Q: The target is an AraC-like ligand binding domain-containing protein from Bacteroidota.

Target sequence: MVRQKSTIPYYTDINTFLASIPSPGRTINPLFYCLRLKKLERPAEIYKPPFKRSFYFFALFVNSGNAQINYGDKTVTNPEAYLVFHSPDLVYSFSHDETLEGYVIYFKSECFSFFKPDLHEEFPFFNRLYTNLFKLDQASFQTLAPHFEDVVASYERSGAESHMEARARLLALFYYMKVFAAERKKITRFATPQCRLPWN

Starting binder: MTLREKIEENALEGVKVVKGKPEPILPFNVYDEDGEKEYLVNAHVRQDPEDENPTIDSMEILSATIIDAETLEIVAEL

Computed backbone of the complex, before any changes:
């Protein structure tokens, strides 16, 4: 019997992606979701095989433990604390254990339809040519965490009006990221080659 | 190939990647026999962390939640 090779899953809906991982949360807003990632109560190792999304993933993590983030032939191992600016169509896989915590924000480009500038020109850290994973020290995590908390807290307070506040706070956070990155010339950046053939 | 067999094959592929982990959690996608229906699977698996060549017979699916990818409803639990 010839086994059919599976295709890489492509998630176009935030809730479908959330259901494809061990995540209990769902969003009523199809354009936007954010959450605090808390340590798991039991020892665990989670491995998500290669996938891609049509929406953005913006996250701040700490206590990565033995986490691995695989971008084709490049692997980031135990970055400890890190930022991620994943644009649509990036293919990757990951594993992590129970210790990983932080903040996660999912959004579609329509989330910023009120914003006239081109998102990628204004915020080059979403450049599609790079994985945009930035290793942080603990002080940098502590500096950034309150800003992520503000976005998540504003999301949690509300229905539609709170989501507009959260969107506005997220946009403000993107501008802070530009200042933050400019002041920290030593922030480690991982770049990947351009889109590759299936295993190059 | 049955849905159960596809789940076992995908779980085994995940086990081969995370060797040395006794009870990994392995989320993956599978399609039914006709290739028309997609399922999201979250499998919790036990395997021998010292096993260099795991097989379907050498691993145990402790539990698995099977979700309809379109409706997001749980359709089965193993």
């Amino acid at each position: 019997m010839v086994r059919q090779k599976s295709t890489i899953p492509y998630y176009t809906d935030i809730n479908t992606f959330l259901a494809s991982i061990p995540s209990p949360g769902r969003t009523i807003n199809p354009l936007f979701y954010c959450l605090r990632l808390k340590k798991l109560e039991r020892p665990a190792e989670i491995y998500k095989p290669p996938f891609k999304r049509s929406f953005y993933f913006f996250a701040l993590f700490v206590n990565s433990g033995n986490a691995q983030i695989n971008y084709g032939d490049k692997t980031v191992t135990n970055p400890e604390a890190y930022l991620v600016f994943h644009s649509p169509d990036l293919v990757y896989s990951f594993s992590h254990d129970e210790t990983l915590e932080g903040y996660v924000i999912y959004f579609k480009s329509e989330c910023f339809s009120f914003f006239k500038p081109d998102l990628h020109e204004e915020f080059p850290f979403f450049n599609r040519l790079y994985t945009n994973l930035f290793k942080l020290d603990q002080a940098s995590f502590q500096t950034l965490a309150p800003h992520f908390e503000d976005v998540v807290a504003s999301y949690e307070r509300s229905g539609a009006e709170s989501h507009m506040e959260a969107r506005a706070r997220l946009l403000a956070l993107f501008y802070y990221m530009k200042v933050f990155a400019a002041e920290r010339k030593k922030i480690t950046r991982f770049a990947t080659p351009q889109c590759r053939l299936p295993w190059n | 190939m049955t849905l159960r067999e596809k789940i076992e094959e995908n779980a085994l592929e995940g086990v081969k990647v995370v060797k040395g982990k006794p009870e990994p959690i392995l989320p993956f996608n599978v399609y039914d026999e006709d290739g028309e229906k997609e399922y999201l699977v979250n499998a919790h698996v036990r395997q021998d962390p010292e096993d260099e060549n795991p097989t379907i017979d050498s691993m145990e699916i402790l539990s698995a939640t099977i979700i309809d990818a379109e409706t997001l409803e749980i359709v089965a639990e193993l």

A: All structures and binding effects here are computed, not measured.

Q: How does binding shift with leucine 26 to glycine plus leucine 72 to phenylalanine? Binder Leu26 rests on target Tyr47, and Leu72 on target Asn15 and Thr16.

A: Predicted binding falls sharply, and no reliable pose emerges. Glycine may loosen the binder's first strand, or phenylalanine may crowd the target's helix.

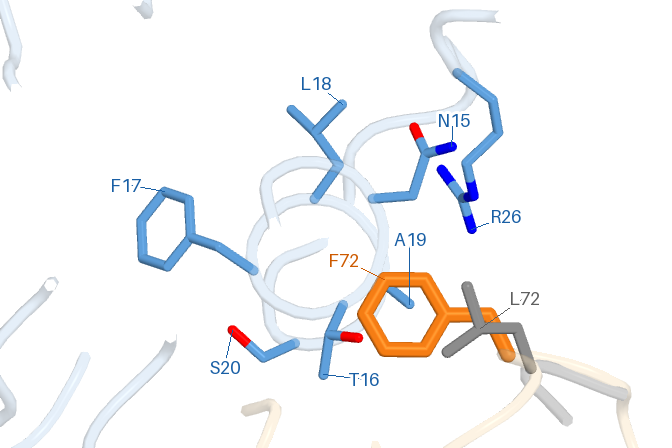
Leucine 72 to phenylalanine, overlaid on the parent's pose near target Asn15 and Thr16, with the old side chain gray, the new orange and target residues blue. The close-ups each come from a single predicted structure, whose polar contacts are dashed; the text follows the consensus of the predictions, so the two can differ.

Q: Would valine 18 to isoleucine plus asparagine 42 to aspartate loosen the parent's predicted grip? Val18 touches target Tyr47, and Asn42 hydrogen-bonds to target Ala19's backbone.

A: Yes, the modelled grip loosens greatly, leaving the pose uncertain. Aspartate cannot donate a side-chain hydrogen bond, which may matter, but neither mutation is isolated here.

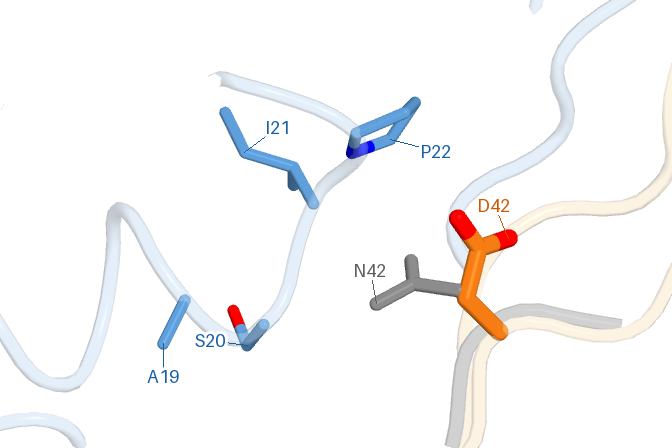
Asparagine 42 to aspartate, overlaid on the parent's pose near target Ala19 and Ser20.

Q: Leu40 sits on the binder's second strand, against target Ala19 and Ser20. Is leucine 40 to tyrosine expected to make a poorer binder?

A: Yes, a far poorer one is predicted, with no dependable pose. The ring is probably too bulky against this helix.

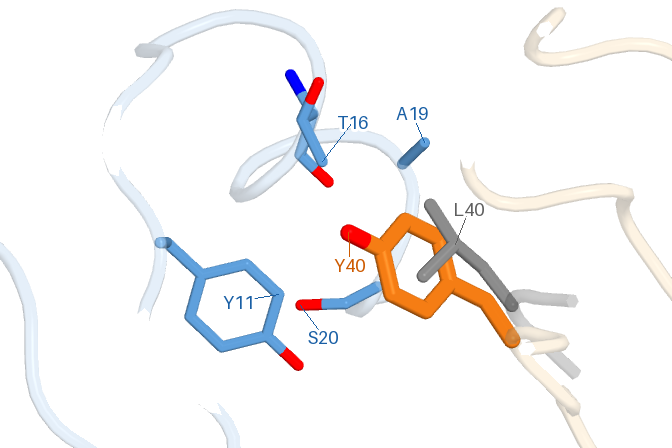
Leucine 40 to tyrosine, with target Tyr11, Thr16, Ala19 and Ser20.

Q: Is the variant with leucine 26 to valine plus asparagine 42 to tyrosine predicted to bind worse? The old residues meet target Tyr47 and Ala19, respectively.

A: Yes, much worse in the prediction, which finds no convincing pose. Valine may fall short of Tyr47, or the new tyrosine may fit badly.

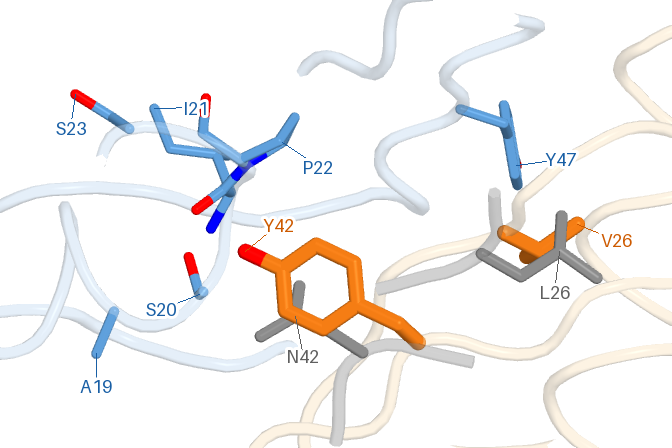
Asparagine 42 to tyrosine and leucine 26 to valine, with target Ala19, Ser20 and Tyr47.

Q: Which way does affinity move with proline 27 to leucine plus asparagine 42 to histidine? Pro27 touches target Pro22, Ile46, Tyr47 and Lys48, while Asn42 bonds to target Ala19.

A: Predicted affinity rises greatly, and this variant becomes the parent. Leu27 reaches target Ile21 and forms a backbone hydrogen bond with target Tyr47. His42 keeps the Ala19 bond and adds contact with target Ser20 and Ile21. Unlike proline, leucine has a backbone NH, which plausibly extends the strand pairing, though the mutations' contributions cannot be separated.

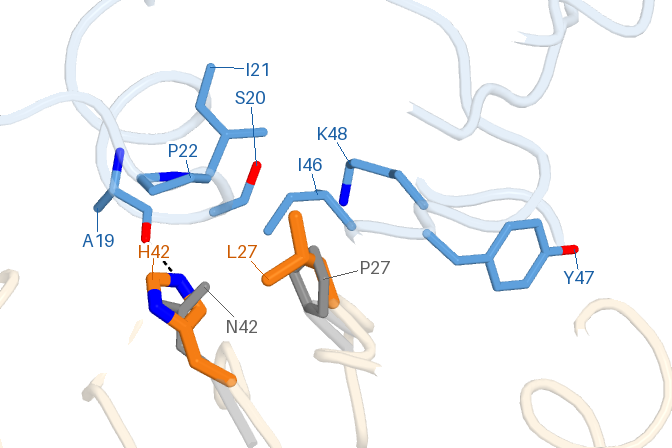
Proline 27 to leucine and asparagine 42 to histidine, with target Ala19, Ile21, Ile46 and Tyr47.

Q: What happens with leucine 40 to alanine, at the contact with target Ala19 and Ser20?

A: Computed binding decreases. Ala40 touches only Ser20, while binder Ile67 picks up Ala19. Alanine seems too small here and tyrosine too large, so leucine stays.

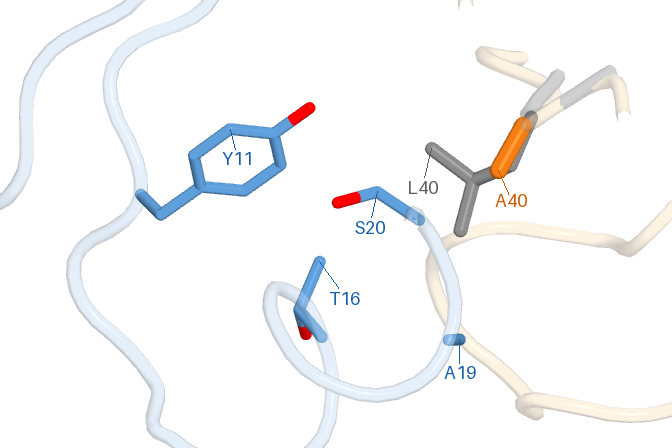
Leucine 40 to alanine, with target Ala19 and Ser20.

Q: Binder Gln47, in a loop, has no lasting target contact. How does glutamine 47 to arginine shift binding?

A: Upward, the prediction says, making this the new parent. Arg47 forms a salt bridge with target Glu45, replacing the one from binder Lys21. Binder Val18 and Gly20 also engage Glu45, and Lys21 reaches target Ala44. Arginine probably helps seat that neighbouring loop.

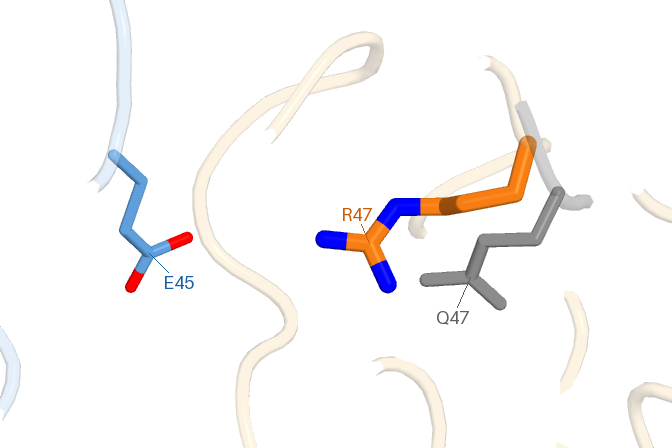
Glutamine 47 to arginine, with target Glu45.

Q: Would isoleucine 25 to tryptophan loosen the modelled grip? Ile25 lies against target Ala44 and Ile46, its backbone bonded to target Glu45 and Tyr47.

A: Yes, the predicted grip loosens a great deal. The binder adopts a different pose, with Trp25 touching Tyr47 and hydrogen-bonding through backbone to target Gln68. The large ring likely disrupts the strand pairing.

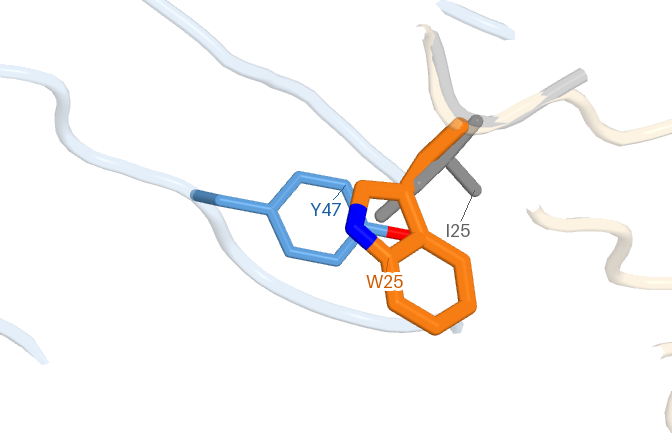
Isoleucine 25 to tryptophan, with target Tyr47 and the old binder overlaid on the new pose.

Q: Gly35, in a binder loop, makes no persistent target contact. Is the glycine 35 to glutamate variant expected to be a poorer binder?

A: No, it is predicted to be about equivalent, and the parent stays. Glutamate finds no steady partner either.

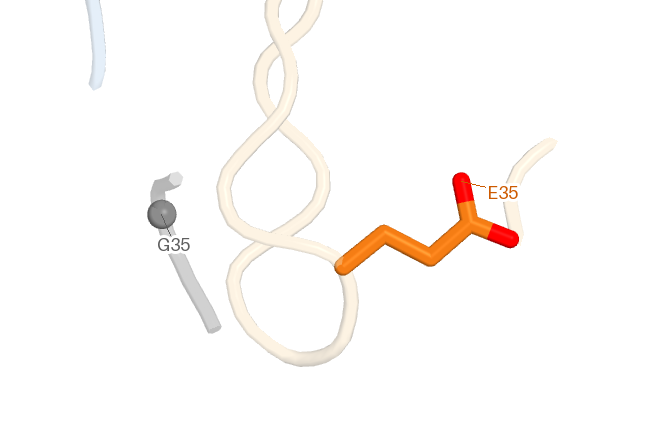
Glycine 35 to glutamate, with the old binder overlaid on the new pose and no target residue close enough to draw.

Q: Is the variant with lysine 21 to asparagine plus leucine 27 to tryptophan expected to bind worse? Lys21 touches target Ala44 and Glu45 and forms a salt bridge with target Glu98. Leu27 contacts target Ile21, Pro22 and Ile46 through Lys48.

A: Yes, far worse by prediction. Asn21 hydrogen-bonds to Glu45 but loses the Glu98 bridge. Trp27 reaches target Phe94, while binder Gly20 and Pro24 let go of Glu45. Lost charge, added bulk or both could be responsible.

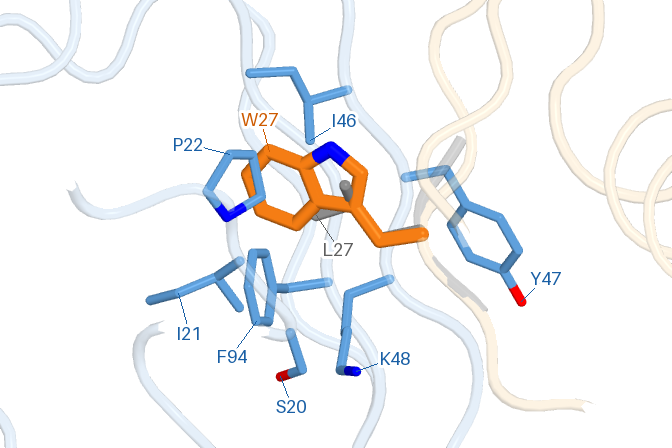
Leucine 27 to tryptophan, with target Ile21, Pro22, Ile46 and Phe94.

Q: Binder Arg47 pairs with target Glu45. Which way does arginine 47 to lysine move affinity?

A: Steeply downward in the model. Lys47 holds no steady contact, the pose shifts, and the loop contacts that came with arginine disappear. Charge alone seems insufficient; arginine's reach and forked hydrogen bonding probably matter.

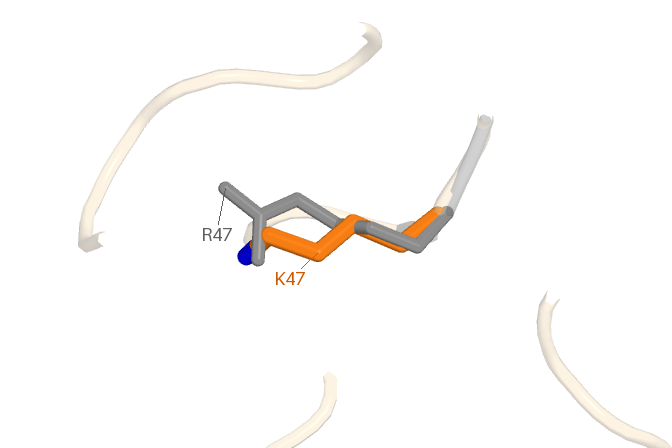
Arginine 47 to lysine, with the old binder overlaid on the new pose and no target residue close enough to draw.

Q: What happens with valine 18 to isoleucine alone? Val18 now touches target Glu45 and Tyr47.

A: Predicted binding stays about level, so valine remains. Ile18 keeps the same contacts. This hints that aspartate caused the earlier paired loss, although that parent was different.

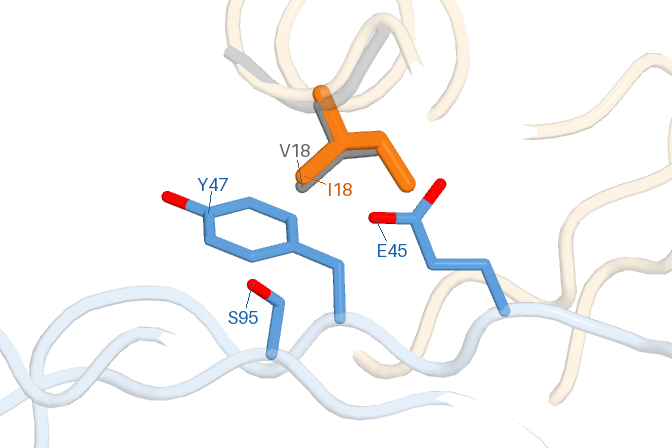
Valine 18 to isoleucine, with target Glu45, Tyr47 and Ser95.

Q: How does binding shift with leucine 27 to tyrosine, where leucine nestles among target Ile21, Pro22 and Ile46 through Lys48?

A: It is predicted to shift downward. The backbone bond to target Tyr47 survives, but binder His42 loses target Ser20 and Ile21, and binder Pro24 loses target Glu45. The ring may displace its neighbours.

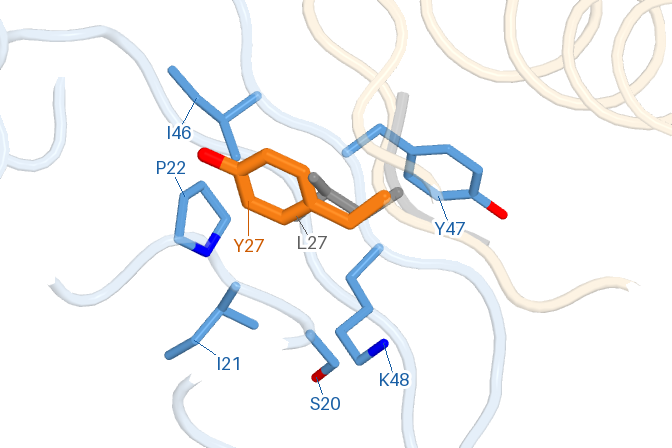
Leucine 27 to tyrosine, with target Ile21, Pro22, Ile46 and Tyr47.

Q: Would leucine 40 to tyrosine plus histidine 42 to tryptophan weaken the predicted grip? Both old residues touch target Ala19 and Ser20, and His42 also meets target Ile21.

A: Yes, the computed grip weakens greatly. Tyr40 adds target Tyr11 and Thr16, and Trp42 keeps the Ala19 bond while trading Ser20 for target Pro22. These contacts do not explain the drop, though tyrosine also fared badly alone.

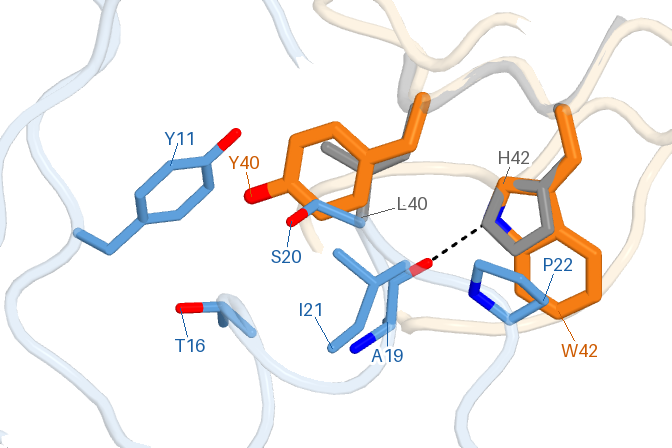
Leucine 40 to tyrosine and histidine 42 to tryptophan, with target Tyr11, Thr16, Ala19 and Pro22.

Q: Is leucine 27 to phenylalanine predicted to make a poorer binder, given leucine's contacts around target Ile21, Pro22 and Ile46?

A: Yes, a poorer one is expected. Phe27 keeps the backbone bond and gains target Ser20, but loses target Lys48. Binder His42 again loses target Ser20 and Ile21, suggesting that the ring, rather than tyrosine's hydroxyl, is the problem.

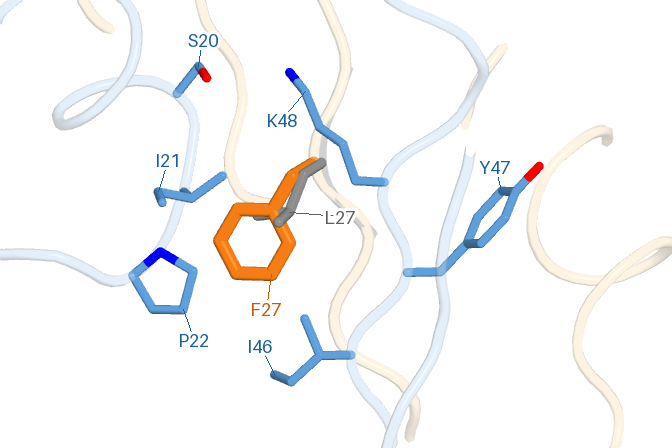
Leucine 27 to phenylalanine, with target Ser20, Ile21, Pro22 and Ile46.

Q: Is the variant with lysine 21 to arginine plus alanine 69 to methionine predicted to bind worse? Lys21 engages target Ala44, Glu45 and Glu98, while Ala69 just grazes target Thr16.

A: Yes, predicted binding is far worse, with no trustworthy pose. Either larger side chain might crowd the interface.

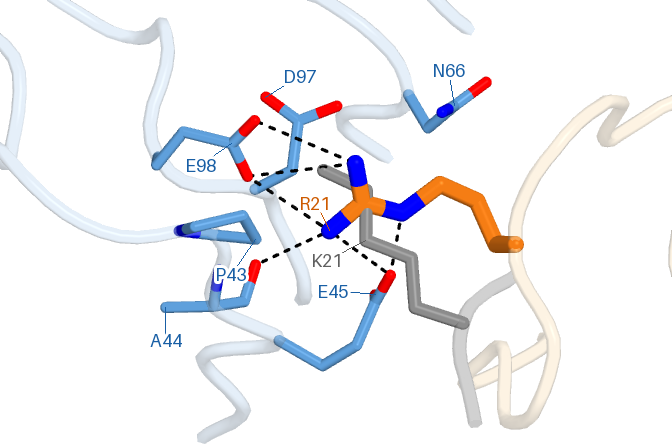
Lysine 21 to arginine, with target Ala44, Glu45 and Glu98.

Q: Which design comes out best?

A: The one carrying proline 27 to leucine, asparagine 42 to histidine and glutamine 47 to arginine. It is predicted to bind far better than the start, with a confidently modelled interface.

Final sequence: MTLREKIEENALEGVKVVKGKPEPILLFNVYDEDGEKEYLVHAHVRRDPEDENPTIDSMEILSATIIDAETLEIVAEL

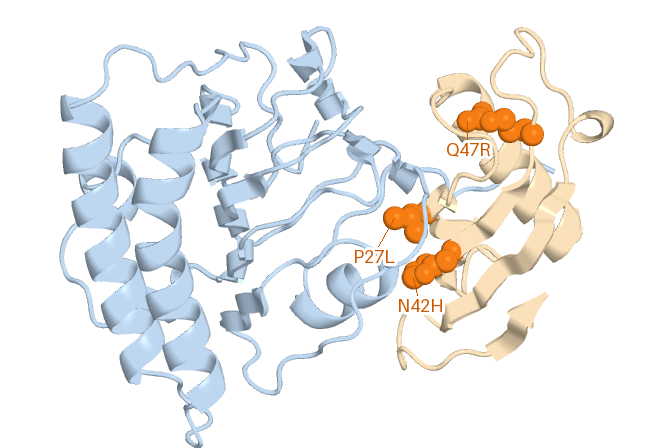
The final complex, with the target pale blue, the binder pale orange and the changed side chains as orange spheres.

Q: What does this target want from a binder?

A: The predictions favor a strand that pairs with the backbone of target Glu45 and Tyr47, with aliphatic Ile25 and Leu27 against target Ile46. Beside the target's helix, they favor medium-sized Leu40 and a hydrogen-bond donor such as His42 facing target Ala19. Target Glu45 is best served by binder Arg47, for which lysine is no substitute.

Binder Lys21, Leu26 and Leu72 look worth keeping, although they were changed only in pairs. Isoleucine at binder position 18 and glutamate at 35 appear tolerated. The predictions argue against large aromatics at binder positions 25, 27 and 40, and against shrinking 40 to alanine.